Mutational analysis of a nanobody designed against THEM4

The target is acyl-coenzyme A thioesterase THEM4 from Lachnospiraceae.

Target sequence: MTEKVQFKHCFVCGPENPIGLHVPIEEGDKKAWCRWTAGEDFAGYTNVLHGGIMASIMDDLMAHATYSLGIEVVTAHLEMDYKSPAYIGDELDCEAHVTDVGKGRSMRLEGTIYCGDRLVVQARSVMVIVAHFGEDKK

Starting nanobody, numbered sequentially rather than by an antibody scheme: QVQLQESGGGLVQPGGSLRLSCAASGSSISFYRMGWYRQAPGKQRELVAAISSAGMTTYADSVKGRFTISRDNAKNTVYLQMNSLKPEDTAVYYCTAILLMSEPRYWGQGTQVTVSS

Predicted starting complex, target first:
């Protein structure tokens, strides 16, 4: 597979979702990351980035971290620890990686969001394998 | 757990360069967020630069454009290239490593950098 897997209408990374975040996600071996600036349209409380926006970015990153394995996943569990606020205008460094490939169809991942050297989010997830790219056409 | 050992400090004239190294042992640094902090006499320890496991870098404003952090996971080593050094860069420089917030941040013993005529 020489091209990045992309879902056109994904709220986070989809290029064709007119209300999406359009996060530029990068992928490596069992990891994914992005740098993204919190826009004012994504506020919760005044001047504070909505925690749900950060959760959506983490969820999408955790799926992208599995794509080097040739698999499509769905989220079974996502745990978000909000360690400090993110403010509108903050430049966020977000990343996720696979920590454990279980015996069955599940995987565990971890991720973080930093603003500079300040930890904003620590996250963990369980993903379930639902397909293999290019192999499910039998 | 990881152990960190800094090297490459010394005395240098203003405008000069130094390259600091941080050799890690005990564990691979591949998933660690690595960094450099410094502490001048009578001052608080401050961030100089950090580099994520994915290679994303962050710099203090006072060093942007002059210092470059890098990592070589195969050698289990982190570097700080310091160019255009100024007297205010004089400090003890500490290498740091952190994996998770629930685990301790690891620190090296430090290496002295002195920028003086």
């Amino acid at each position: 597979m020489t091209e990045k897997v992309q879902f056109k209408h994904c709220f986070v990374c989809g290029p064709e979702n007119p209300i999406g975040l359009h996060v530029p996600i990068e992928e490596g071996d069992k990891k994914a990351w992005c740098r993204w600036t919190a826009g004012e349209d994504f506020a919760g409380y005044t001047n504070v980035l909505h925690g749900g926006i950060m959760a959506s970015i983490m969820d999408d990153l955790m799926a992208h971290a599995t794509y080097s394995l040739g698999i499509e996943v769905v989220t079974a569990h996502l745990e978000m620890d909000y360690k400090s606020p993110a403010y509108i205008g903050d430049e966020l460094d977000c990343e996720a990686h696979v920590t454990d490939v279980g015996k069955g169809r599940s995987m565990r991942l971890e991720g973080t969001i930093y603003c500079g050297d300040r930890l904003v989010v620590q996250a963990r997830s369980v993903m379930v394998i639902v397909a293999h790219f290019g192999e499910d056409k039998k | 757990q990881v152990q960190l050992q800094e090297s490459g400090g010394g005395l240098v004239q203003p405008g000069g360069s130094l390259r600091l190294s941080c050799a890690a042992s005990g564990s691979s640094i591949s998933f660690y967020r690595m960094g450099w902090y410094r502490q001048a006499p009578g001052k608080q320890r401050e961030l100089v630069a950090a580099i994520s496991s994915a290679g994303m870098t962050t710099y203090a404003d006072s060093v942007k454009g002059r210092f470059t952090i890098s990592r070589d996971n195969a050698k289990n080593t982190v570097y700080l290239q310091m160019n255009s050094l100024k007297p205010e860069d004089t400090a003890v420089y500490y290498c740091t490593a952190i994996l998770l917030m629930s685990e301790p941040r690891y620190w090296g013993q430090g290496t002295q950098v002195t920028v003086s005529s």

All structures and binding outcomes here come from computation, not experiment.

The first design is F31Y+R33K+A54K. In the starting binder, which is the initial baseline, F31 rests against target H97 and A54 against target W33 and E95. Binder R33 contacts target Y114, hydrogen-bonds to the G116 backbone and forms a salt bridge with D117. The model suggests that these mutations lower affinity. The variant cannot be placed reliably on the target, so its contacts are unknown, and no single mutation can be blamed.

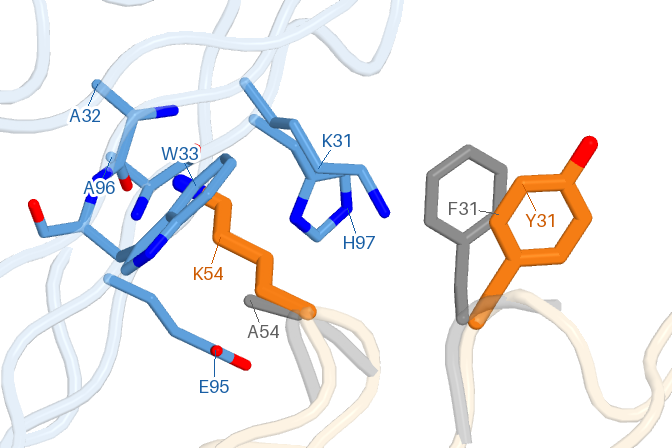
F31Y and A54K overlaid on the baseline pose near target W33, E95 and H97, with old side chains gray, new ones orange and target residues blue. Each close-up shows one of several predicted models, with close polar atoms joined by dashes; the text follows the consensus of the predictions, so the two can differ.

M56I changes a CDR2 methionine that lies against target W33, D93 and E95. This variant is predicted to be a weaker binder than the baseline. Its pose is uncertain, but the shorter, branched isoleucine may fit this surface less well than flexible methionine.

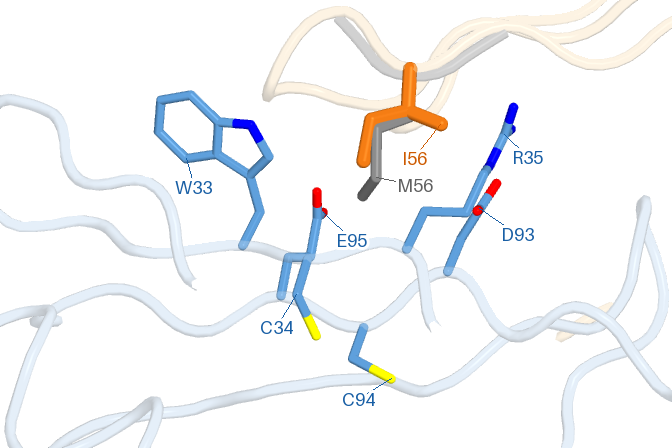
M56I overlaid on the baseline pose near target W33, D93 and E95.

F31W+S52T+S102L alters binder F31, which touches target H97; binder S52, which hydrogen-bonds to target E95; and binder S102, which has no steady partner. Carrying these mutations, the nanobody is expected to bind worse than the baseline. No dependable pose emerges. Added bulk at 31 or 52 is one possible cause.

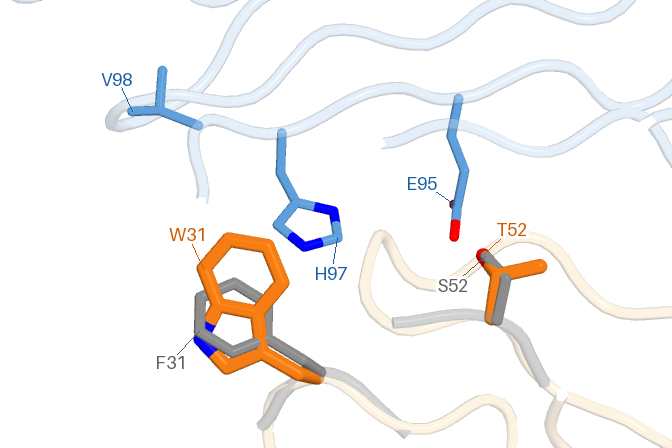
F31W and S52T overlaid on the baseline pose near target E95, H97 and V98.

T58P replaces a CDR2 threonine that sits against target G116. With this mutation, predicted binding goes down. The new contacts are unresolved, but proline restricts the backbone and removes its amide hydrogen, which could disturb the hydrogen bond from neighboring binder T57 to target R35.

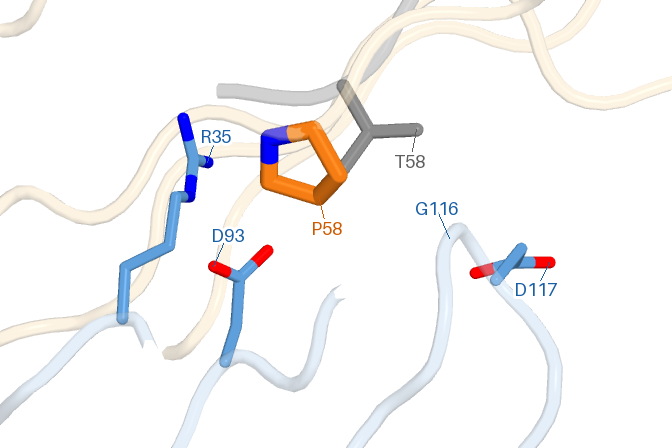
T58P with target R35, D93, G116 and D117.

R33I+S53H+M101H replaces the arginine that engages target Y114, G116 and D117, a serine hydrogen-bonded to target K31 and E95, and a methionine that grazes target Q122. The model suggests that affinity ends up lower than before. It offers no trustworthy pose, and the missing arginine charge is only one candidate explanation.

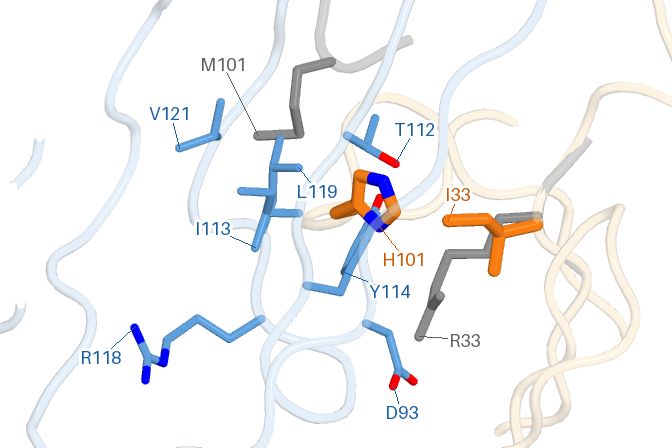
M101H and R33I overlaid on the baseline pose near target T112, Y114 and L119.

M56N places an amide where the binder's methionine meets target W33, D93 and E95. The variant is a weaker predicted binder than the baseline and has no well-defined pose. Asparagine and isoleucine are both shorter than methionine, so the site may need a long nonpolar chain to reach the tryptophan.

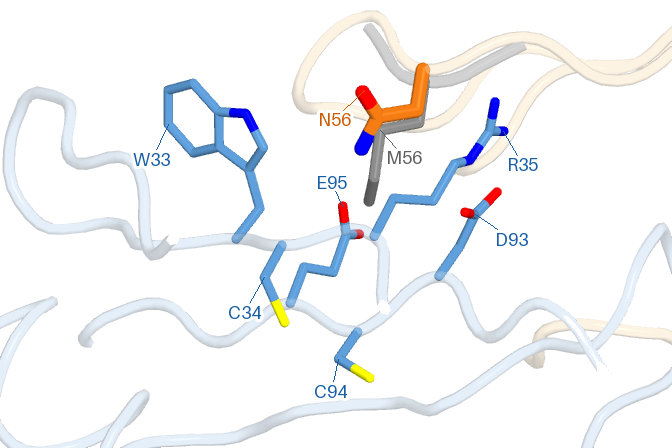
M56N overlaid on the baseline pose near target W33, D93 and E95.

R33S changes only the CDR1 arginine that contacts target Y114, G116 and D117. Carrying it, the nanobody is computed to bind worse than the baseline. Its placement is uncertain, but a short, neutral serine cannot form the salt bridge and probably cannot reach the other two partners.

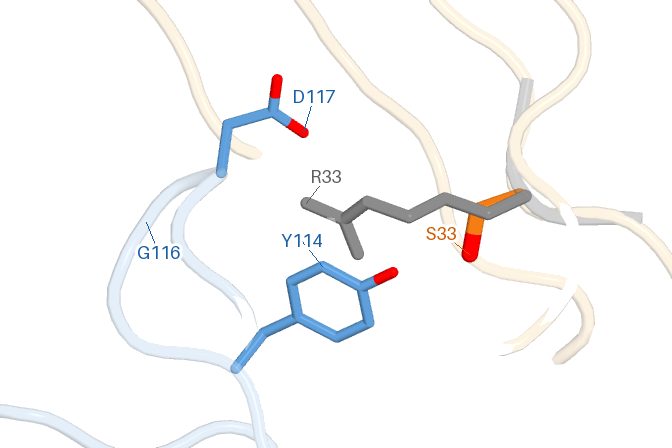
R33S overlaid on the baseline pose near target Y114, G116 and D117.

R33L+S53H+T58N alters the same arginine, the serine bonded to target K31 and E95, and the threonine beside target G116. Here, modelled binding goes down. No reliable contacts can be assigned. The result is consistent with a need for binder R33, although the other mutations may contribute.

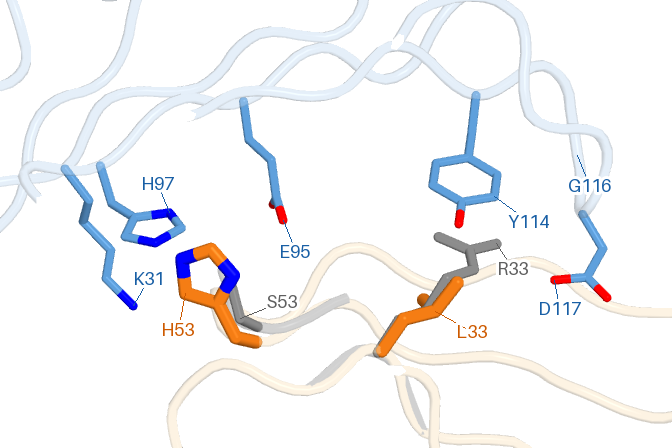
S53H and R33L overlaid on the baseline pose near target K31, E95, Y114 and D117.

F31L exchanges the CDR1 aromatic ring that rests on target H97 for an aliphatic side chain. The model suggests much higher affinity, and this design becomes the baseline. Binder L31 still touches H97, while binder M101 now settles against target Q122. The smaller leucine may let the neighboring loops seat more closely.

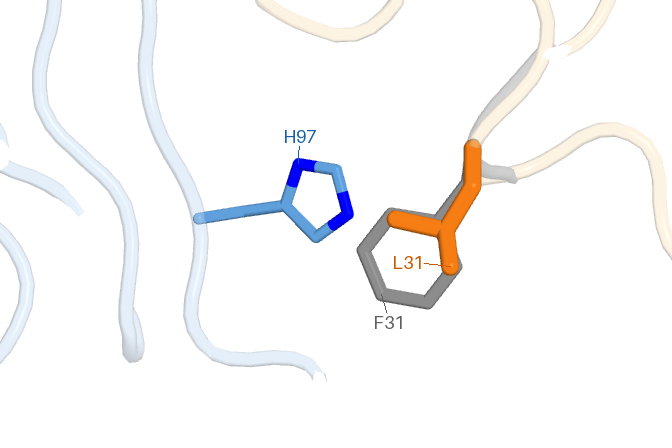
F31L with target H97.

S28D+T58V+L99K is added next. Binder T58 contacts target G116, whereas binder S28 and L99 have no lasting target contact. The variant is predicted to be a stronger binder than the baseline, and all three mutations are carried forward. V58 keeps the G116 contact, and D28 and K99 find no steady partners. Replacing threonine's hydroxyl with a methyl may suit that contact, but the contacts do not reveal which mutation helps.

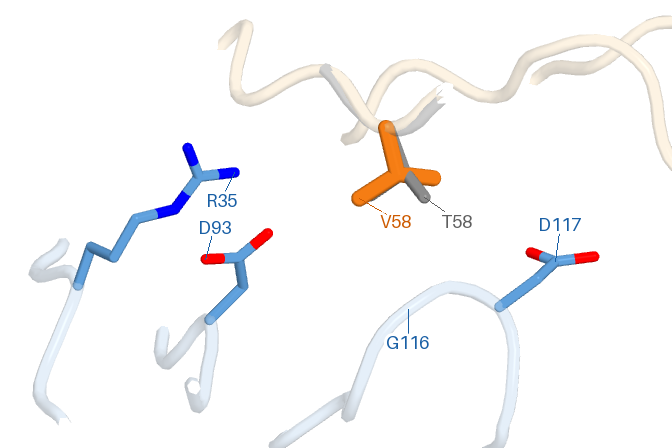
T58V with target R35, D93, G116 and D117.

In A50D+L100P+R105T, the original alanine brushes target D117, the leucine lies against target H97 and T112, and the arginine forms a salt bridge with D117. Carrying these mutations, the nanobody is expected to bind far worse than the baseline. No credible pose is found. Adding an acid and removing a positive charge near D117 is plausibly unfavorable, and proline may also distort CDR3.

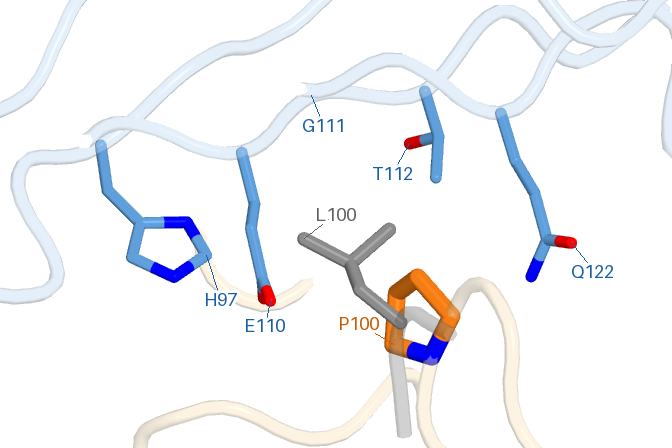
L100P overlaid on the baseline pose near target H97, T112 and Q122.

P104E changes a CDR3 proline that makes no steady contact with the target. Predicted binding goes up sharply, and the mutation joins the baseline. E104 has no steady partner either, but binder E103 gains packing and a salt bridge with target K83, and binder M101 gains a backbone hydrogen bond to target Q122. The bond between binder S53 and target E95 is lost. Removing proline's constraint may let CDR3 adopt a better-fitting shape.

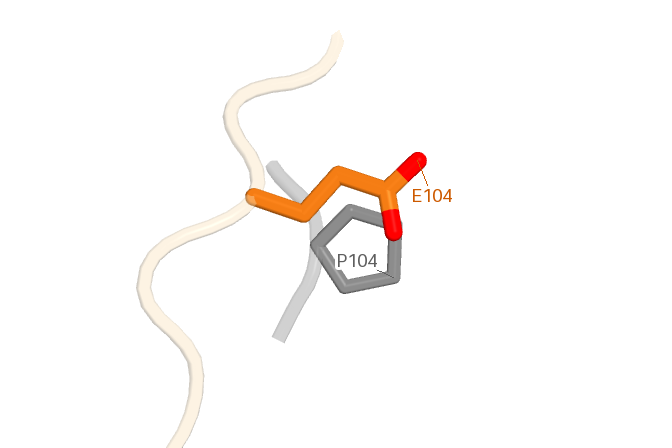
P104E, with no target residue near enough to be drawn.

M56R introduces a positive charge where the binder's methionine now touches target W33 and D93. The model suggests that this leaves affinity far lower. R56 forms a salt bridge with target E26 and contacts D93, but it loses W33 and lies against target R35. Repulsion between the arginines and the lost tryptophan packing probably outweigh the new ion pair.

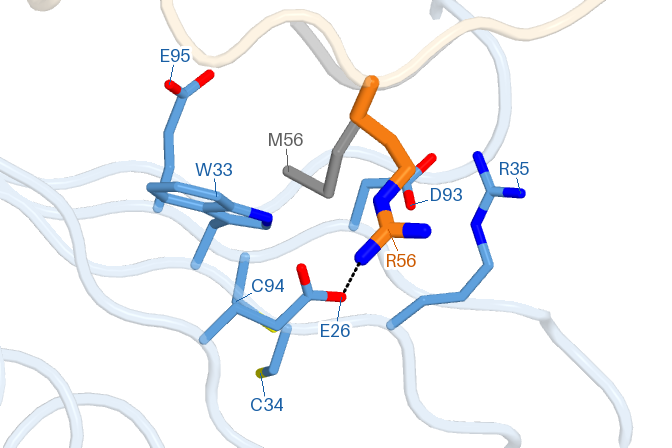
M56R with target E26, W33, R35 and D93.

V58T+K99L+E104P restores three starting residues. Of those replaced, only V58 steadily touches the target, at G116. The variant is a far weaker predicted binder than the baseline. T58 keeps that contact and binder S53 regains its bond to target E95, but the CDR3 interactions with target K83 and the backbone bond to target Q122 disappear. This mirrors P104E and points to the proline, although the other reversions may contribute.

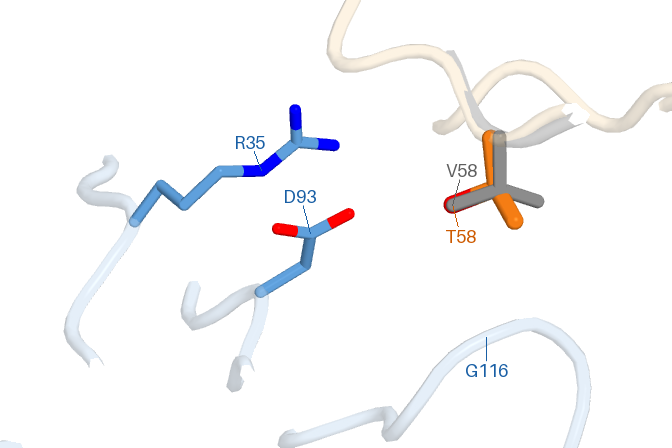
V58T with target R35, D93 and G116.

S52N lengthens the CDR2 side chain that hydrogen-bonds to target E95. Carrying it, the nanobody is predicted to bind about as well as the baseline, and the mutation is not kept. N52 rests against E95 without the hydrogen bond, suggesting that the bond contributes little or that packing compensates.

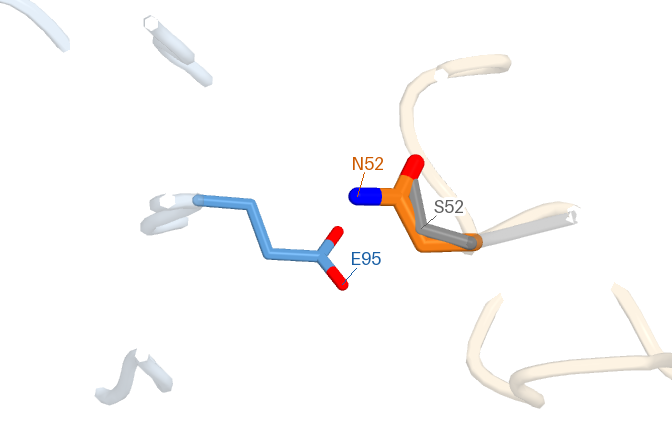
S52N with target E95.

M101H replaces a CDR3 methionine that contacts target E110, Q122 and R124 and makes a backbone hydrogen bond to Q122. With this change, computed binding goes down. H101 touches target E110, Q122 and A123 and hydrogen-bonds to the G111 and A123 backbones, but loses R124 and the Q122 bond. Packing is also lost between binder L100 and target T112, and between binder E103 and target K83. The rigid ring may make its new bonds at the expense of the loop's overall fit.

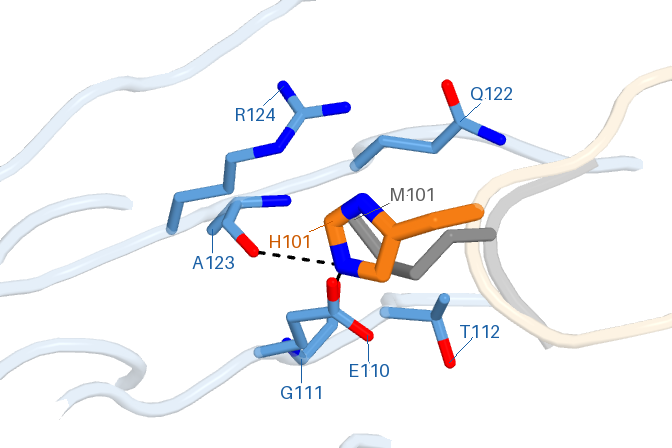
M101H with target E110, G111, Q122, A123 and R124.

R33L, now on its own, substitutes a hydrophobic residue for the arginine that engages target Y114, G116 and D117. The model suggests much lower affinity and cannot place the variant with confidence. Since neither serine nor leucine stands in for arginine, its charge and reach are probably what matter.

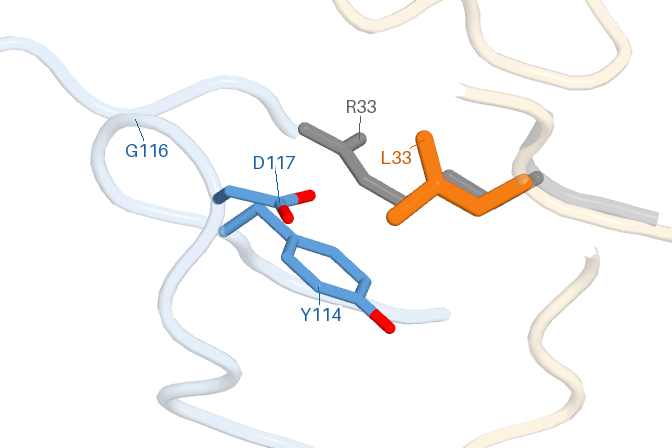
R33L overlaid on the baseline pose near target Y114, G116 and D117.

The best design overall is S28D+F31L+T58V+L99K+P104E, which has a confidently modelled interface and is predicted to bind far better than the starting nanobody.

Its sequence: QVQLQESGGGLVQPGGSLRLSCAASGSDISLYRMGWYRQAPGKQRELVAAISSAGMTVYADSVKGRFTISRDNAKNTVYLQMNSLKPEDTAVYYCTAIKLMSEERYWGQGTQVTVSS

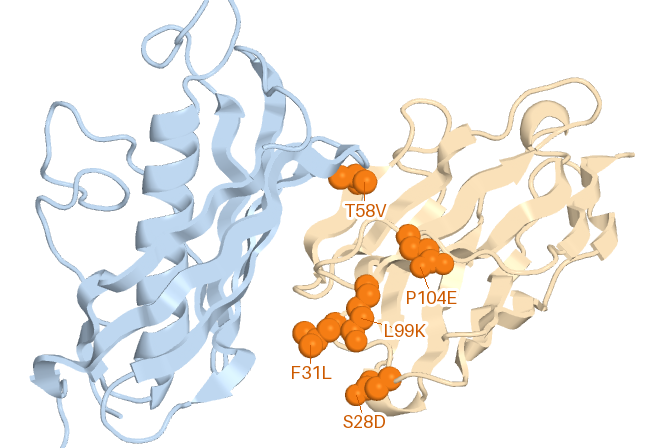
The whole final complex, with the target pale blue, the binder pale orange and side chains that differ from the start as orange spheres.

For this target, the predictions favor a binder that surrounds target D117 with positive and hydrogen-bonding groups, here R33, R105 and framework Y37, with framework L47 packed alongside. Of these, only R33 is tested alone. On the target's strands they favor aliphatic side chains: leucine at binder position 31 against H97, leucine at 100 against E95, H97 and T112, methionine at 56 against W33 and D93, and methionine at 101 against E110, Q122 and R124. Binder position 52 accepts serine or asparagine, and valine fits at 58. Glutamate at 104 is preferred to proline, apparently because binder E103 can then pair with target K83.

The predictions disfavor neutral replacements for binder R33, proline at 58 or 104, histidine at 101, and a shorter or positively charged side chain at 56. They also suggest that a new salt bridge or hydrogen bond is a poor trade here when it costs existing packing.